Side-chain substitutions in a nanobody designed against GrpE

A proline, set between an asparagine and an isoleucine in a surface loop, marked the site approached by this nanobody. The target was the GrpE protein of Flavobacteriaceae, possibly a single domain of it. All structures and outcomes described here were predicted by computation, and none was measured in an experiment.

Target sequence: MLEIINQVFSIQLKSNKENLSLFNRNVDRINHEFENLGYNIINPIGQTYRNEMTDVEANITGDFNEQMKIVKVLKPIVYKKINDQNTLVQKGIVIVE

Starting nanobody: EVQLVESGGGLVKPGGSLRLSCAASGFTFSNYLMAWFRQAPGKEREFVSKIDYFGSTEYADSVKGRFTISRDNAKNSLYLQMNSLRAEDTAVYYCARPDDSSSRLEYIWGQGTLVTVSS

Backbone model:
Amino acid sequence: MLEIINQVFSIQLKSNKENLSLFNRNVDRINHEFENLGYNIINPIGQTYRNEMTDVEANITGDFNEQMKIVKVLKPIVYKKINDQNTLVQKGIVIVE
Amino acid sequence: EVQLVESGGGLVKPGGSLRLSCAASGFTFSNYLMAWFRQAPGKEREFVSKIDYFGSTEYADSVKGRFTISRDNAKNSLYLQMNSLRAEDTAVYYCARPDDSSSRLEYIWGQGTLVTVSS
């Protein structure tokens, strides 16, 4: 399941990079089906990075400071709802600057 | 296509209130941080507020305690409640989502809604 989620995420990123909107509805509907299956798929782009974050693996450009932000997301953060609790099943892979 | 459509701007007297709305489409709204920015005449666009995908909020110092950001993921909508408005709050207000297609942190913007605070 995670590999399918990651491929759909990659398709969305590539489509956005090429300014192609043709498949946006299909990707959005697929993401809703993941939600129906209990997955919460998060793109943390723009979030202020904190060293204490446990849901991302950060690639930090330069020296750390408290104003750094997530500027690129390579893999999404994925939670799965298990027994009414959101369980982290994939850390996001991010670039911080 | 990602679309962000702002509404709720208008003319209001100092001390008054307005509530801005942003209708979002073309992406999975609940998966993204959302933000409000504003641009006063002759000035650069500036950050107002952001709300992350867990509902955690951040505000510019100039609006803390007066403005409240919120989101309704079921309606794909972002809101800004503006209270105790001042003349310096006069600006075009923009709904924004981070642009995940860029090599730098950029935003996708709506067309904006004008807020004028005048006595």

Residues are numbered sequentially along each chain, without an antibody numbering scheme. In the starting model, the binder's Tyr53 in CDR2 lay against target Ile42, Pro44 and Gln47. In CDR1, binder Thr28 hydrogen-bonded to target Asp28 and Asn31 on a helix, while the binder's own Asn31 paired backbones with target Asn43. CDR3 reached target Asn16, Ile45, Gly46 and Val71, among others.

Trial 1. Changing Thr28 to Asn, Leu33 to Lys and Tyr53 to Trp gave a variant that ranked lower than the starting design, which remained the current lead. Thr28 had bonded to the target helix, and Leu33 and Tyr53 had both met target Gln47. The variant could not be placed reliably, so its contacts were unknown and no single substitution could be blamed.

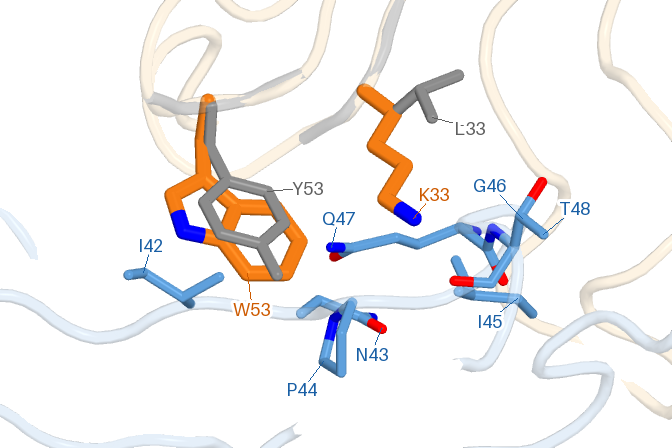
Tyr53 to Trp and Leu33 to Lys are laid onto the earlier pose near target Ile42, Pro44 and Gln47, with old side chains gray, new ones orange and target residues blue. Dashes in these pictures mark polar contacts in a single prediction; the description keeps to bonds found in a majority of the models.

Trial 2. With Phe29 to Gly and Asn31 to Thr, the modelled interface improved, and both substitutions were carried forward. Phe29 had made no stable contact, and Gly29 only grazed the target. Binder Thr31 kept the backbone hydrogen bond to target Asn43 and also paired backbones with target Ile41, while Tyr53 gained a bond to target Asp55. Threonine favors extended conformations and glycine is flexible, so together they may have helped CDR1 lie along the target strand.

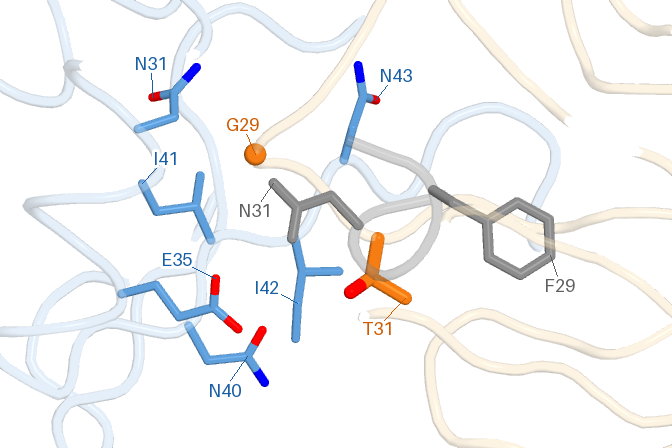
Asn31 to Thr and Phe29 to Gly are shown beside target Asn31, Ile41 and Asn43.

Trial 3. Thr31 to Tyr, Leu33 to Thr and Ser102 to Met were together predicted to diminish binding. Tyr31 reached target Glu35 with a hydrogen bond but gave up the backbone pairing with target Ile41. Thr33 and Met102 made only glancing contacts, and binder Asp52 lost its hold on target Gln47. The new bond apparently did not repay these losses.

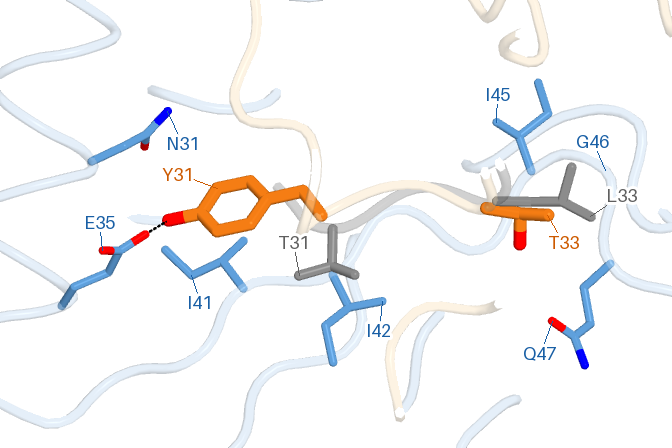
Thr31 to Tyr and Leu33 to Thr appear with target Glu35, Ile41 and Gln47.

Trial 4. Gly29 to Thr combined with Tyr53 to Leu ranked far worse than the current lead. Tyr53 had rested on target Ile42, Pro44, Gln47 and Ile77 while bonding to target Asp55. Leucine has neither the broad ring nor the hydroxyl, a plausible cause, although no dependable pose emerged.

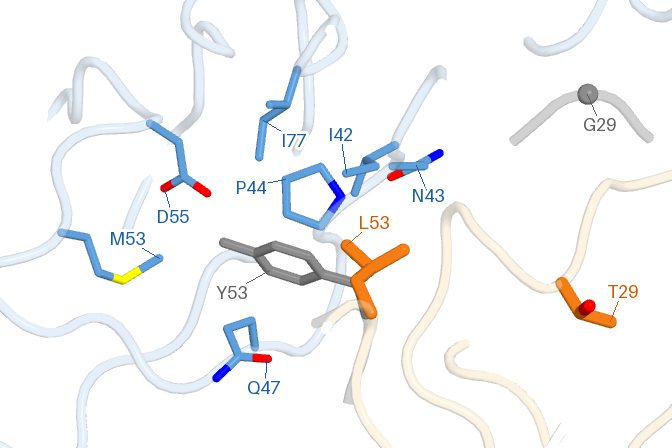
Tyr53 to Leu and Gly29 to Thr are overlaid on the earlier pose near target Pro44, Asp55 and Ile77.

Trial 5. When Gly29 to Gln accompanied Tyr53 to Leu, computed binding fell sharply. Again the complex could not be modelled with confidence. The shared leucine was a natural suspect, but both trials also removed Gly29, so the two effects could not be separated.

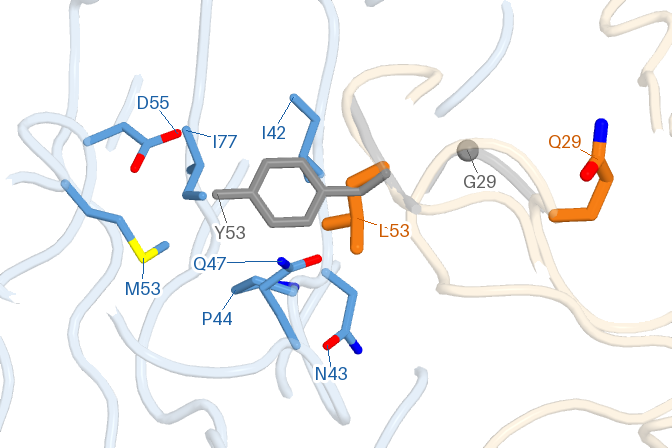
Tyr53 to Leu and Gly29 to Gln are overlaid on the earlier pose near target Ile42, Pro44 and Asp55.

Trial 6. The variant with Gly26 to Gln and Gly29 to Phe ranked lower. Gln26 gained a backbone hydrogen bond to target Asn24, but the restored Phe29 again found no steady partner. Binder Thr31 also lost its pairing with target Ile41, suggesting that this bond depended on the surrounding loop as well as on threonine.

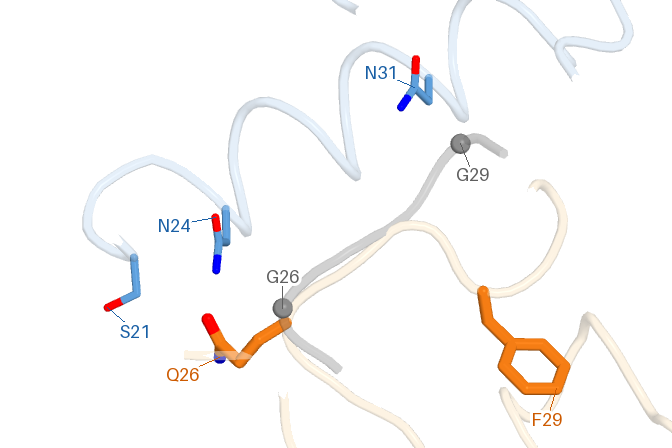
Gly26 to Gln and Gly29 to Phe are shown with target Ser21, Asn24 and Asn31.

Trial 7. Ser30 to Tyr, Ser101 to Tyr and Ser102 to Tyr were predicted to boost binding greatly, and this variant became the current lead. Where Ser30 had only brushed the surface, Tyr30 nestled against target Phe9, Gln12, Asn31 and Ile41 and hydrogen-bonded to that asparagine. Tyrosine suits such a mixed patch, offering a ring to nonpolar neighbors and a hydroxyl to an amide. Binder Phe27 also gained packing against target Gln12 and Asn24. In CDR3, Tyr101 kept the contact with target Asn16 but not Lys17, and Tyr102 had no lasting contact. Tyr30 therefore seemed the likeliest contributor, although it was not tested alone.

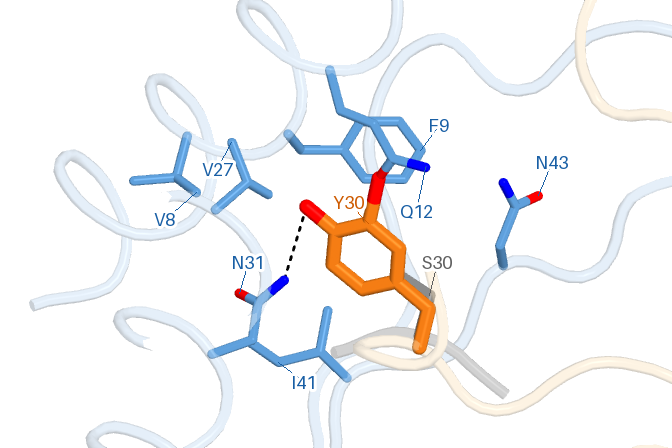
Ser30 to Tyr is shown among target Phe9, Gln12, Asn31 and Ile41.

Trial 8. After Leu33 to Ile and Tyr101 to Pro, the design ranked much lower. Leu33 had only skimmed target Gly46 and Gln47, and Tyr101 had leaned on target Asn16. Proline may have distorted CDR3, but without a trustworthy pose the cause stayed open.

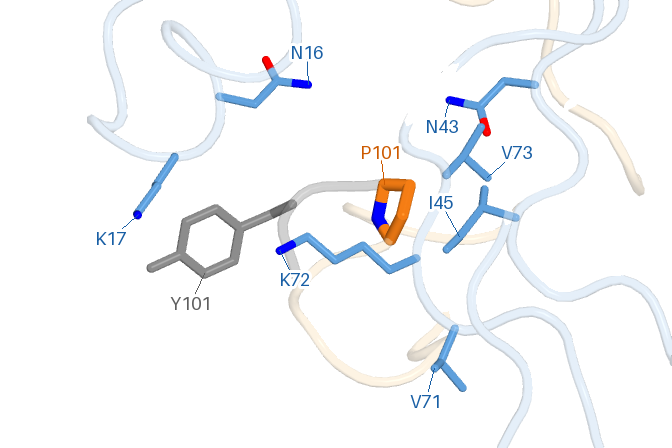
Tyr101 to Pro is laid onto the earlier pose near target Asn16 and Lys17.

Trial 9. With Tyr30 to Phe and Thr31 to Gly, the modelled interface deteriorated severely. Phe30 preserved the ring's packing but lost the hydrogen bond to target Asn31. Gly31 kept the backbone pairing but lacked the bond to target Asn40 and the contact with target Ile42 that Thr31 made in the current lead. Ring packing and backbone pairing thus seemed to be only part of what these positions supplied.

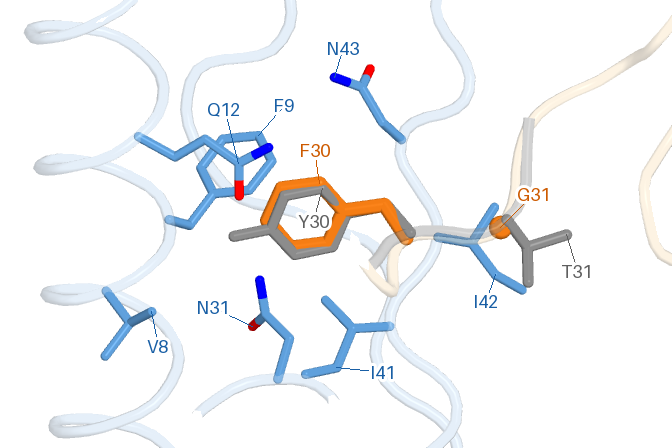
Tyr30 to Phe and Thr31 to Gly appear with target Phe9, Asn31, Ile41 and Ile42.

Trial 10. Pairing Tyr30 to Phe with Phe54 to Trp sent computed binding down. Phe54 had no steady contact in the current lead, whereas Trp54 met target Met53 and bonded to target Asp55. Phe30 again lacked the bond to target Asn31, a loss that may have outweighed those gains.

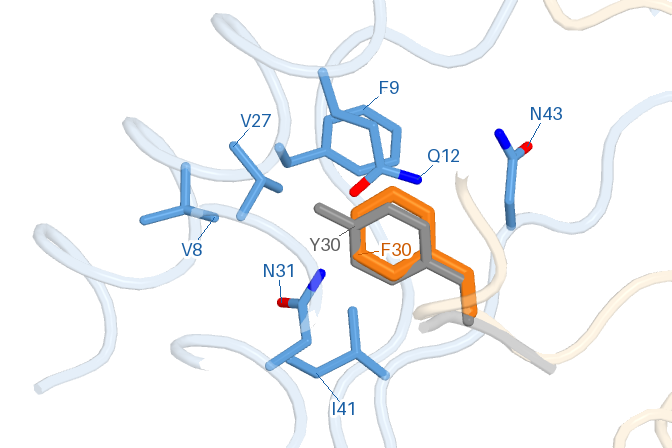
Tyr30 to Phe is shown among target Phe9, Gln12, Asn31 and Ile41.

Trial 11. Thr28 to Lys, Tyr32 to Trp and Pro98 to Trp together ranked far worse. Tyr32 and Pro98 had both pressed against target Ile45, and Thr28 had made a backbone bond to target Asp28. Two bulky indoles may have crowded the target loop, though no reliable pose was available to confirm it.

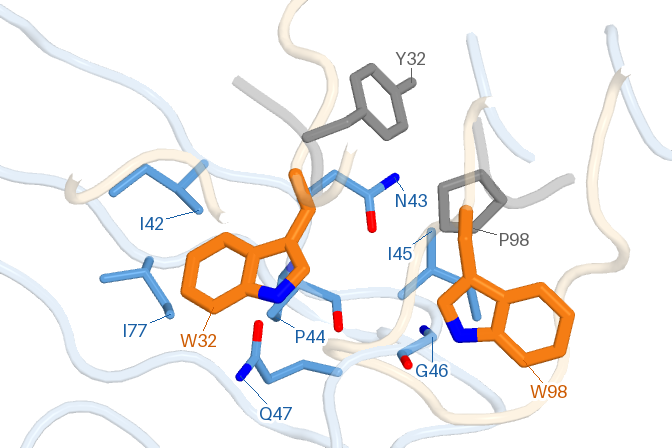
Tyr32 to Trp and Pro98 to Trp are overlaid on the earlier pose near target Asn43, Ile45 and Gly46.

Trial 12. Phe27 to Val with Tyr30 to His was predicted to diminish binding. Val27 retained much of the helix packing but no longer reached target Asn16. His30 stayed against target Phe9 and Ile41, yet bonded to target Gln12 in place of Asn31. The smaller side chains probably covered this surface less completely.

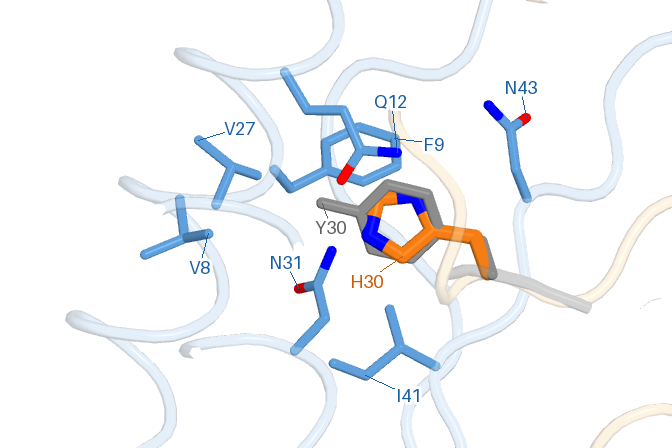
Tyr30 to His is shown beside target Phe9, Gln12, Asn31 and Ile41.

Trial 13. The combination of Tyr32 to Leu, Leu33 to Tyr and Tyr101 to Ser ranked much lower. It removed the rings lying on target Asn43, Ile45 and Asn16 and added bulk near target Gln47, and its placement was uncertain. Earlier leads had docked with Ser101, which pointed tentatively to positions 32 and 33.

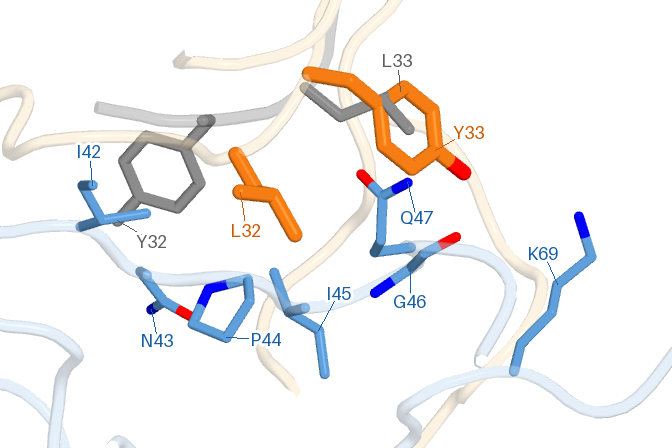
Tyr32 to Leu and Leu33 to Tyr are laid onto the earlier pose near target Asn43, Ile45 and Gln47.

Trial 14. With Thr31 to Leu, Tyr53 to Ala and Ser103 to Leu, computed binding dropped steeply. No credible pose was found. Ser103 had no stable contact to lose, so the likelier causes were removal of the Thr31 hydroxyl near target Asn40 and of the Tyr53 ring from target Pro44 and its neighbors.

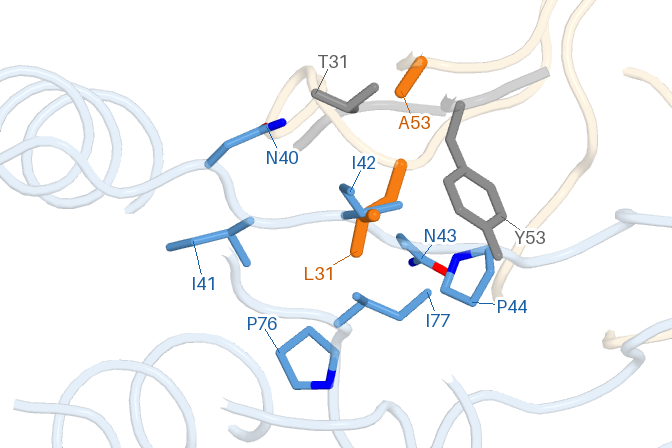
Tyr53 to Ala and Thr31 to Leu are overlaid on the earlier pose near target Asn40, Pro44 and Ile77.

Trial 15. Following Thr28 to Tyr and Gly29 to Thr, the modelled interface deteriorated. Tyr28 bonded to target His32 and Glu35, but both positions lost their backbone bonds to target Asp28. Binder Phe27 also left target Gln12 and Asn24, suggesting that CDR1 had shifted along the helix.

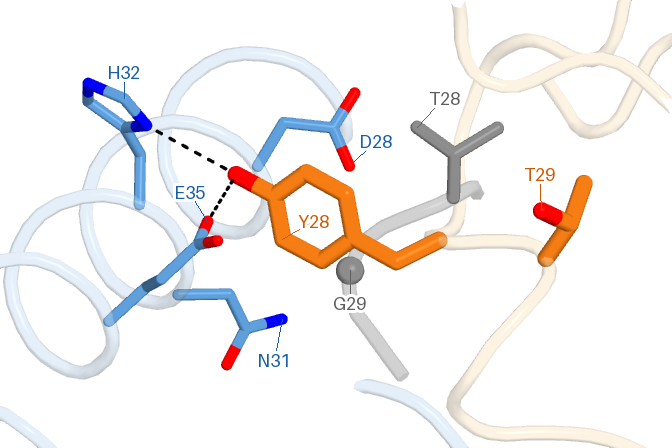
Thr28 to Tyr and Gly29 to Thr appear with target Asp28, His32 and Glu35.

Trial 16. Tyr30 to Asn and Thr31 to His were predicted to diminish binding greatly. Asn30 kept none of the tyrosine's contacts, probably being too short and polar for the patch at target Phe9. His31 lay along the target strand but lost the hydrogen bonds to its Asn40 and Ile41.

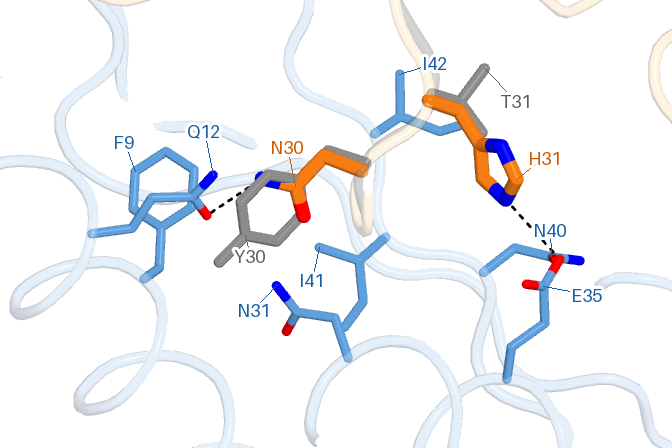
Thr31 to His and Tyr30 to Asn are shown with target Phe9, Asn40 and Ile41.

Trial 17. A variant carrying Tyr30 to Asn and Tyr53 to Ile ranked far below the current lead. It could not be docked convincingly, plausibly because it removed a ring and a hydroxyl from both the target's Phe9 patch and its Pro44 patch.

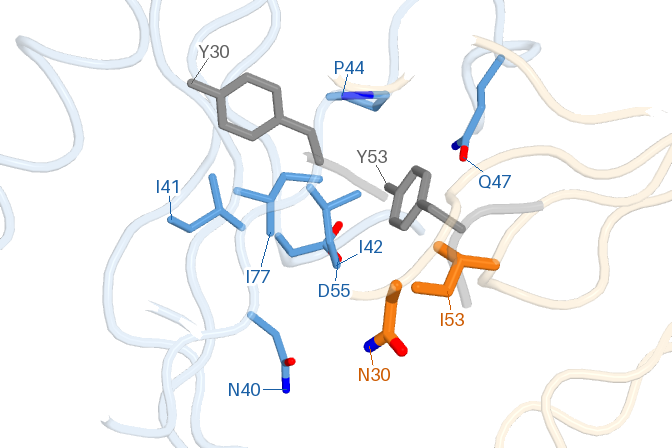
Tyr53 to Ile and Tyr30 to Asn are laid onto the earlier pose near target Ile41, Pro44 and Asp55.

The best design was that of trial 7, which ranked far higher than the start and had a moderately confident predicted interface. It carried Phe29 to Gly, Ser30 to Tyr, Asn31 to Thr, Ser101 to Tyr and Ser102 to Tyr.

Final nanobody: EVQLVESGGGLVKPGGSLRLSCAASGFTGYTYLMAWFRQAPGKEREFVSKIDYFGSTEYADSVKGRFTISRDNAKNSLYLQMNSLRAEDTAVYYCARPDDYYSRLEYIWGQGTLVTVSS

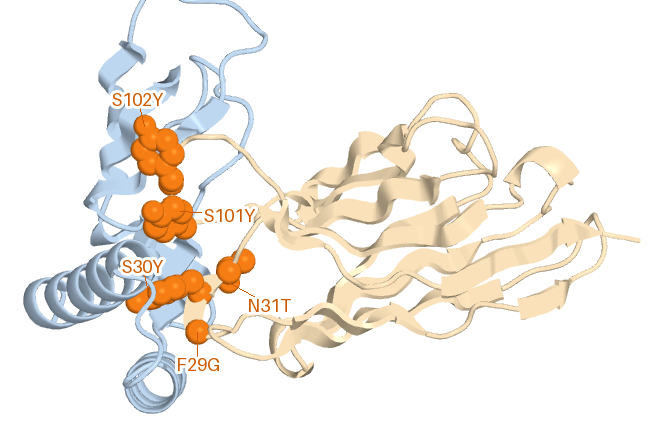
The final complex is shown with the target pale blue, the binder pale orange and the side chains that differ from the start as orange spheres.

Because substitutions always came in groups, the preferences at single positions remained inferences. The predictions favored two tyrosines that combined packing with a hydrogen bond: binder Tyr30, lying on target Phe9 and Ile41 and bonded to target Asn31, and binder Tyr53, lying on target Ile42, Pro44 and Ile77 and bonded to target Asp55. They also favored a flexible Gly29 beside target Asp28 and a small, polar Thr31 paired with the target backbone at Ile41 and Asn43. The binder's Phe27, Tyr32, Pro98 and Leu105 supplied supporting packing, and its Asp100 bonded to target Gln12 and Asn16. The predictions disfavored variants that replaced either key tyrosine, restored a side chain at position 29, exchanged Thr31, or added bulk against the target loop from Ile45 to Gln47.